Mutations in a minibinder against a DUF2325 domain-containing protein

The target was a DUF2325 domain-containing protein from Nitrospinota.

Target sequence: MSVAIIGGLDRLKRSYERECRNRGFDARVFSQRIPNMARRMDGVNRILIFTGTVAHPMVTEAVRVAKENNIPVDRCHSSSISALKRCLSGLI

Starting binder sequence: SPEDEAERRYRRIREELERQLPGIPVEEVLLLYGDGSPEYFEEAAREVGSLTPEQIRAVRALLEALR

In silico complex, binder last:
């Protein structure tokens, strides 16, 4: 299962990836704005948005990708590792 | 906690959206609303294109009233 993580702290990117991997998720982290984010989300099964630490244009593009590809989106207000653990438990 | 406060606010907004604007895509509205900016909601909703201009105005007015 592949999860796109939108937002969060750039310095925690590897920690997000590790926590997802420990739970069997293949993580793709977009902690900064990038061009063509949609193309980088090929094969993604879930989207998780750190709503408290995200640039709004990234949210807009993530929602557009999700609607176009019928991908479920979940919110996680805090971007700490503890918050990620709780939010990942809620995914399944 | 800040996380609990955010969840309570989203629950309140969700309930009002369902009550006042039945049929609105509530989870998308909550995502586009972000951390409480009706201005950003309006701009983002126009770009995504899921809602009619009338729906966007109604949702924005509700979000401002709940601010």
């Amino acid at each position: 299962m592949s999860v796109a993580i939108i937002g969060g702290l750039d310095r925690l990117k590897r920690s997000y990836e590790r926590e997802c991997r420990n739970r069997g998720f293949d993580a793709r982290v977009f902690s900064q704005r990038i061009p063509n984010m949609a193309r980088r989300m090929d094969g993604v099964n879930r989207i998780l948005i750190f709503t408290g630490t995200v640039a709004h244009p990234m949210v807009t593009e993530a929602v557009r990708v999700a609607k176009e590809n019928n991908i479920p989106v979940d919110r996680c207000h805090s971007s700490s590792i503890s918050a990620l653990k709780r939010c990942l438990s809620g995914l399944i | 906690s800040p996380e609990d406060e955010a969840e309570r606010r989203y629950r309140r907004i969700r309930e009002e959206l369902e009550r006042q604007l039945p049929g609105i895509p509530v989870e998308e509205v909550l995502l586009l609303y972000g951390d409480g900016s009706p201005e950003y909601f309006e701009e983002a909703a126009r770009e995504v294109g899921s809602l009619t201009p009338e729906q966007i105005r109604a949702v924005r007015a509700l979000l401002e009233a709940l601010r």

All structures and outcomes here came from computed predictions, not from measurements of binding.

1. Mutating binder leucine 31 to valine made the modelled interaction stronger than in the starting design. In helix 2, Leu31 had rested against target Val63, Val73 and Arg75, whereas valine reached only Val73. However, binder Tyr10 and Glu47 gained hydrogen bonds to target Thr51 and Thr60, respectively, so the smaller side chain may have let the binder settle differently. This mutant became the reference, the design on which further mutations were made and judged.

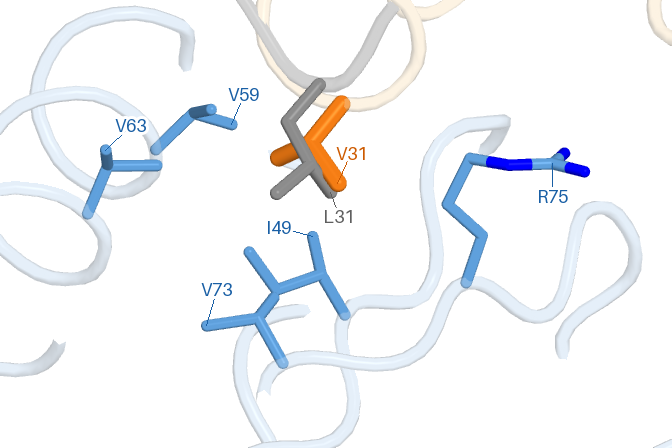
Leucine 31 to valine near target Val63, Val73 and Arg75, with the old side chain gray, the new one orange and target residues blue. In every panel, a dashed line is a polar contact in that particular model; the discussion ignores those that don't recur across predictions.

2. With leucine 30 changed to tyrosine, predicted affinity fell sharply. Leu30, in helix 2, had only grazed target Arg75. The mutant could not be placed reliably on the target, so no new contacts explained the loss.

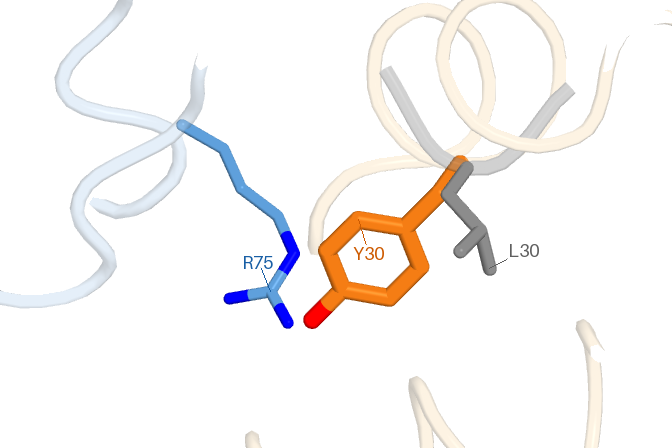
Leucine 30 to tyrosine beside target Arg75.

3. Glutamate 28 to alanine, tyrosine 40 to isoleucine and valine 48 to leucine were together predicted to be highly damaging. Glu28 had lain against target Val63 and formed a salt bridge with Lys67. From helix 3, Tyr40 had met target His56, and Val48 target Thr60 and Val63. No dependable complex emerged, and no single mutation could be blamed.

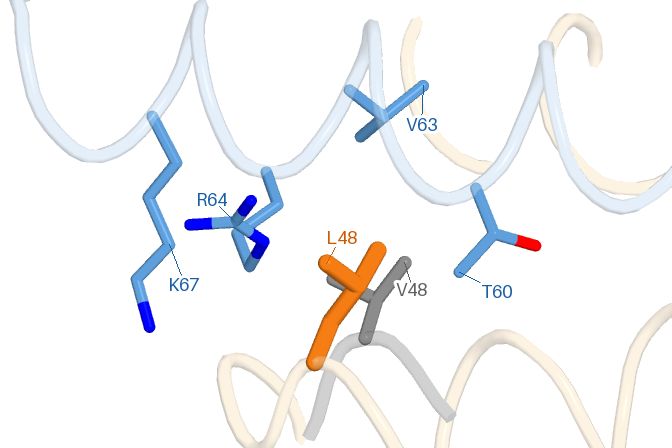
Valine 48 to leucine among target Thr60, Val63, Arg64 and Lys67.

4. Glutamate 3 to aspartate, in helix 1, was predicted to be tolerated. Glu3 had touched target Ser78 and formed a salt bridge with Arg86; the shorter aspartate instead hydrogen-bonded to Ser78. One polar contact apparently compensated for another, and the reference kept Glu3.

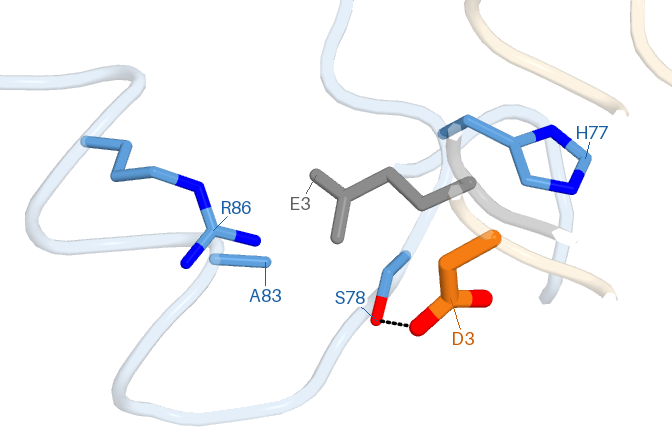
Glutamate 3 to aspartate near target Ser78 and Arg86.

5. Changing leucine 30 to isoleucine weakened the modelled interaction. Isoleucine sat more fully against target Arg75, but the hydrogen bond from binder Tyr10 to target Thr51 disappeared. That loss may have outweighed the local gain in packing.

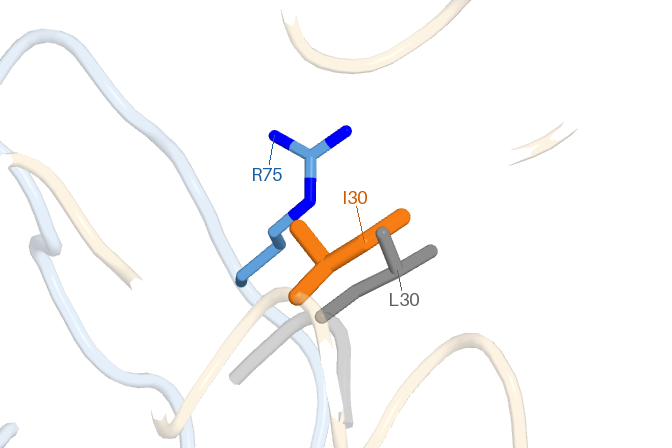
Leucine 30 to isoleucine beside target Arg75.

6. Arginine 14 to glutamine, in helix 1, left predicted affinity essentially unchanged. It removed a positive charge close to target Arg75, and glutamine made no lasting contact. Binder Glu27 replaced Glu7 as a salt-bridge partner of that arginine, while binder Leu30 and Asp35 gained contact with target Arg75 and Gly52, respectively. Relieving the likely repulsion brought no net benefit, and Arg14 stayed.

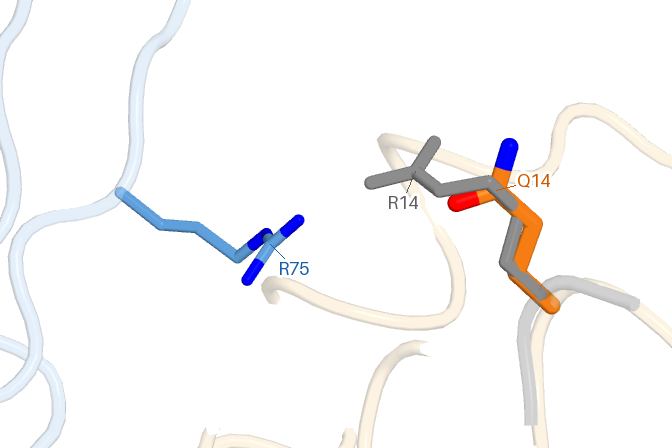
Arginine 14 to glutamine beside target Arg75.

7. Combining glutamate 3 to tyrosine, glutamate 28 to alanine and alanine 44 to glutamate made the modelled interaction much weaker, with no reliable binding arrangement. The acids that had paired with target Arg86 and Lys67 were both gone, and a larger, charged residue stood where Ala44 in helix 3 had brushed target Thr60. Any of these could have contributed.

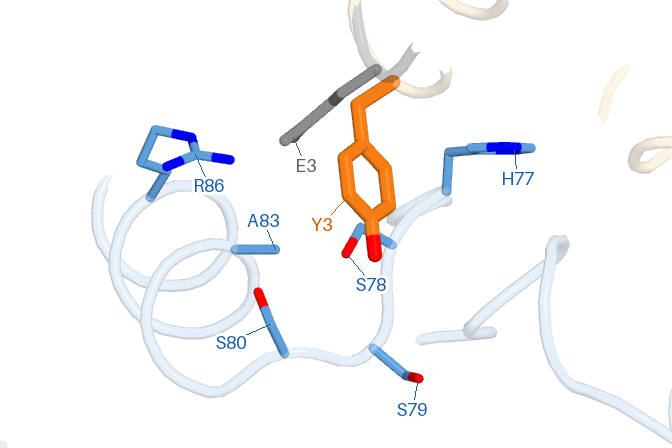
Glutamate 3 to tyrosine, overlaid on the reference pose, near target His77, Ser78 and Arg86.

8. When glutamate 3 was mutated to valine, predicted affinity fell, and the binder's placement became uncertain. A valine side chain could offer neither glutamate's salt bridge to target Arg86 nor aspartate's hydrogen bond to target Ser78, which suggested that this position needed a polar contact.

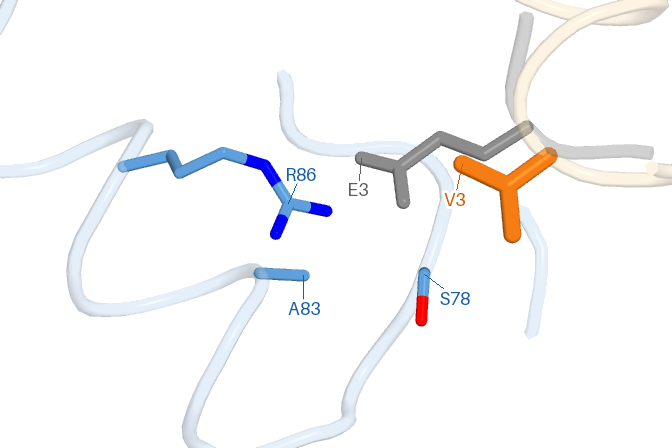
Glutamate 3 to valine near target Ser78, Ala83 and Arg86.

9. Leucine 30 to tyrosine, valine 31 to leucine and glycine 34 to proline together made the modelled interaction much stronger. Tyr30 lay against target Arg75, a favorable kind of pairing between an aromatic ring and a flat, charged group. The restored Leu31 met the hydrophobic target residues Ile49, Val59 and Val63, whereas valine had met Val73. In the loop, Gly34 had skimmed target Thr51; Pro34 leaned on target His56 and may have stiffened the backbone. Binder Glu27 gained a salt bridge to Arg75 and binder Arg14 no longer sat near that charge, although the hydrogen bonds gained in mutant 1 were lost. Since Tyr30 alone had been very damaging, its effect seemed to depend on its neighbors. All three mutations entered the new reference.

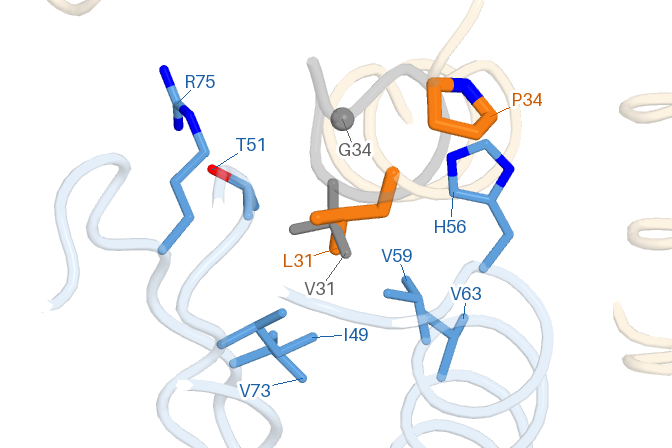
Valine 31 to leucine and glycine 34 to proline among target Ile49, His56, Val59, Val63 and Val73.

10. Glutamate 27 to alanine, glutamate 28 to lysine and tyrosine 30 to aspartate lowered predicted affinity steeply. No trustworthy complex was obtained. These helix 2 mutations removed the acid and the ring that had engaged target Arg75 and reversed the charge facing target Lys67, plausibly spoiling the match to this basic surface.

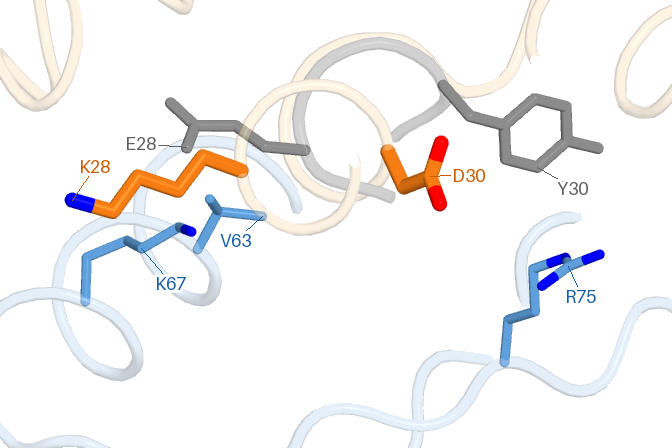
Glutamate 28 to lysine and tyrosine 30 to aspartate, overlaid on the reference pose, with target Val63, Lys67 and Arg75.

11. A mutant carrying glutamate 7 to arginine, glutamate 28 to aspartate and glutamate 47 to histidine had a far weaker modelled interaction and no well-defined position on the target. Glu7 had lightly touched target Arg75, Glu28 had paired with target Lys67, and Glu47 had rested on target Thr60. Repulsion from the new arginine and the shorter reach of aspartate were possible causes, but neither was tested alone.

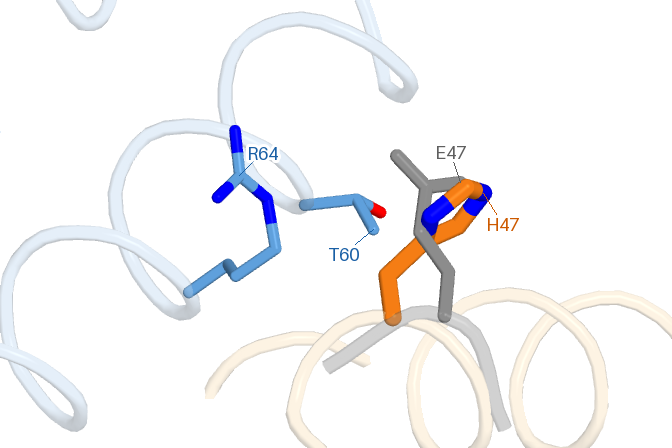
Glutamate 47 to histidine, overlaid on the reference pose, near target Thr60 and Arg64.

12. Proline 2 to glutamate, tyrosine 30 to leucine and aspartate 35 to proline were jointly predicted to be severely damaging. Position 2 still only grazed target His77, and loop position 35 still met target His56. Leu30, however, scarcely reached target Arg75, which also lost its contact with binder Tyr10. Binder Leu31 left target Ile49 and met Val73 and Arg75, as in the starting design. This partial return to the earlier packing may have caused the drop.

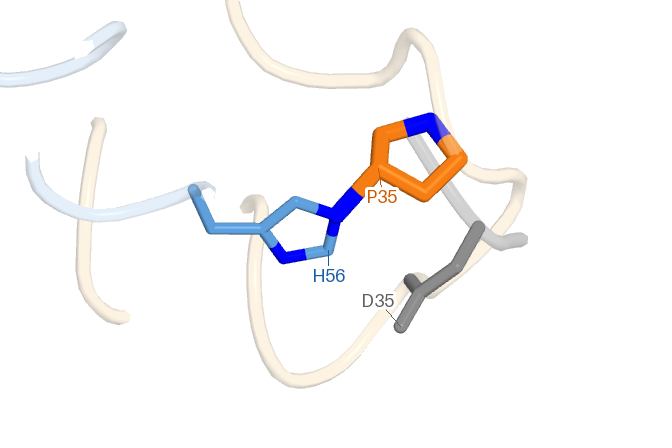
Aspartate 35 to proline beside target His56.

13. On mutation of tyrosine 40 to glutamine, predicted affinity fell a long way. In the reference, Tyr40 lay against target His56 and hydrogen-bonded to both its backbone and target Thr60. Glutamine hardly reached His56, and the binder shifted, losing the packing of its Glu28 and Leu32 against target Lys67 and Thr60, respectively. The tyrosine thus appeared to act as an anchor.

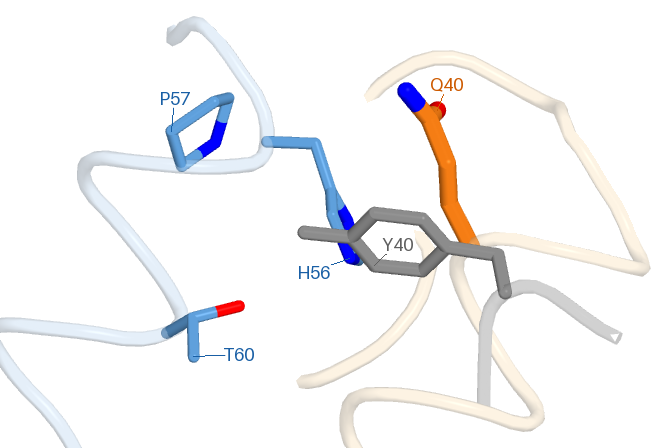
Tyrosine 40 to glutamine near target His56, Pro57 and Thr60.

14. Alanine 44 to leucine greatly weakened the modelled interaction, leaving no credible placement of the binder. The methyl group of Ala44 had fitted against target Thr60, where there was probably too little room for leucine.

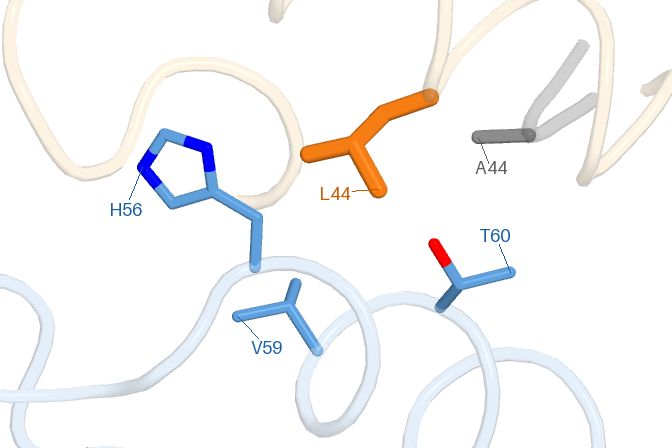
Alanine 44 to leucine near target His56, Val59 and Thr60.

15. Tyrosine 10 to phenylalanine, tyrosine 40 to tryptophan and valine 48 to alanine were predicted to be very damaging as a set, and the binding geometry was unresolved. Tyr10 had contacted target Arg75, and Val48 target Val63 and Arg64. Alanine offered less packing surface, and tryptophan probably could not reproduce the hydrogen bonds of Tyr40, but the effects could not be separated.

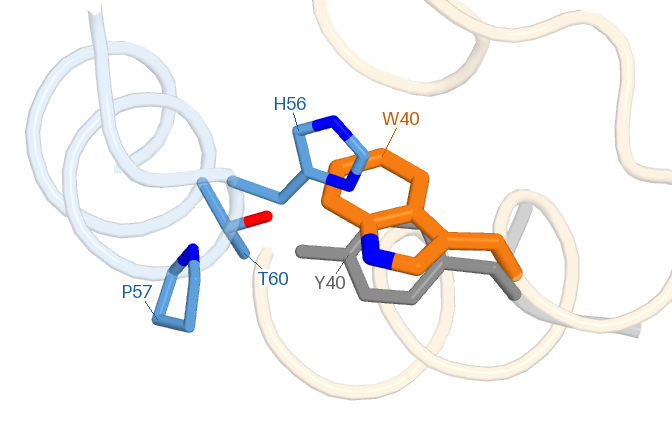
Tyrosine 40 to tryptophan, overlaid on the reference pose, near target His56, Pro57 and Thr60.

16. Tyrosine 40 to aspartate reduced predicted affinity. The short side chain lost tyrosine's hydrogen bonds and made only marginal contact with target His56, while binder Leu31 parted from target Val59. As with glutamine, polarity alone seemed insufficient, though the contacts did not clearly explain why aspartate cost less.

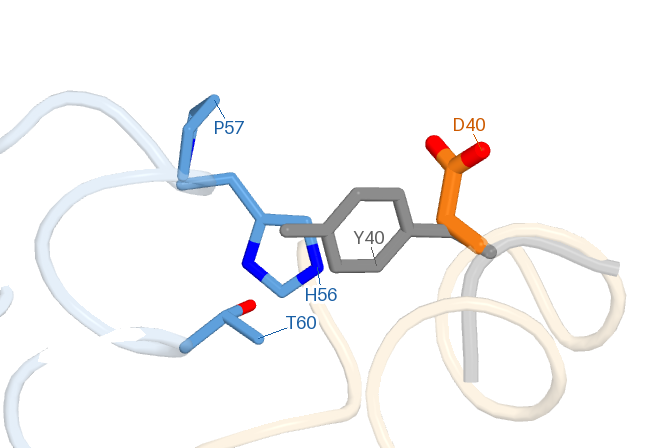
Tyrosine 40 to aspartate near target His56, Pro57 and Thr60.

17. With tyrosine 40 to glutamate, alanine 44 to tyrosine and serine 50 to aspartate, the modelled interaction became much weaker, and no convincing complex formed. Losing the ring at target His56 and adding bulk at target Thr60 echoed mutants 13, 14 and 16. The effect of replacing Ser50, a loop residue that had touched target Lys67, remained unknown.

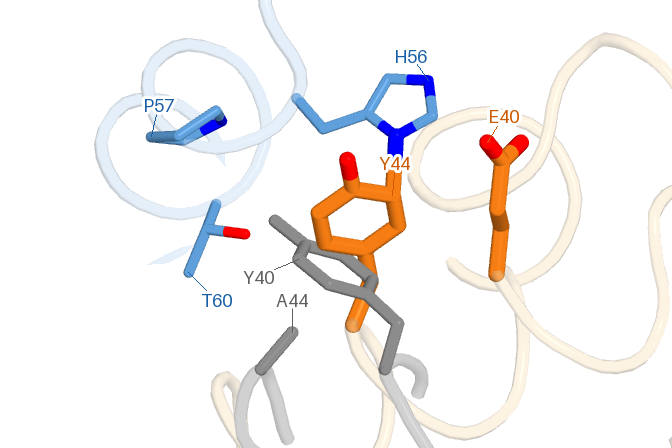
Alanine 44 to tyrosine and tyrosine 40 to glutamate near target His56, Pro57 and Thr60.

Mutant 9 was the best design overall, with a confidently modelled interface and a predicted affinity far above that of the starting binder. Because position 31 had returned to leucine, it differed from the start only by leucine 30 to tyrosine and glycine 34 to proline.

Final binder sequence: SPEDEAERRYRRIREELERQLPGIPVEEVYLLYPDGSPEYFEEAAREVGSLTPEQIRAVRALLEALR

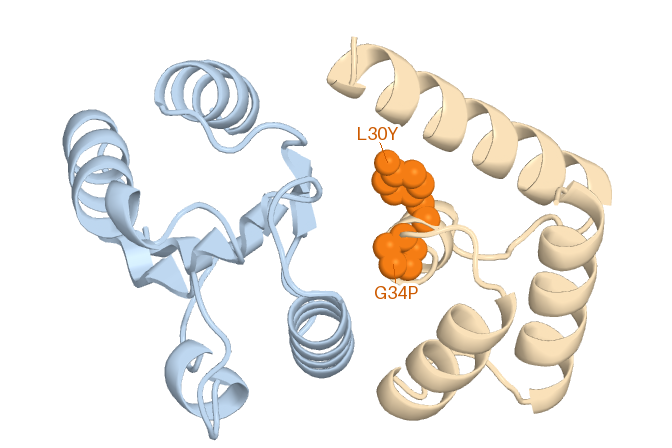
The final complex, with the target pale blue, the binder pale orange and the side chains that differ from the start as orange spheres.

The predictions favored a binder that covered the target's hydrophobic patch of Ile49, Val59 and Val63 with aliphatic side chains, here Leu31, Leu32 and Val48. Beside target His56 and Thr60, single mutations supported tyrosine at binder position 40, for its ring and hydrogen bonds, and a small residue at 44. Binder acids at 3, 27 and 28 matched target Arg86, Arg75 and Lys67, respectively, although only position 3 was tested alone. Binder Tyr30 and Pro34 were favored in combination with Leu31, with no evidence that either helped by itself. The predictions argued against replacing Tyr40 with a smaller polar residue, adding bulk at 44, putting a hydrophobic residue at 3, or making combined changes that gave up Glu28.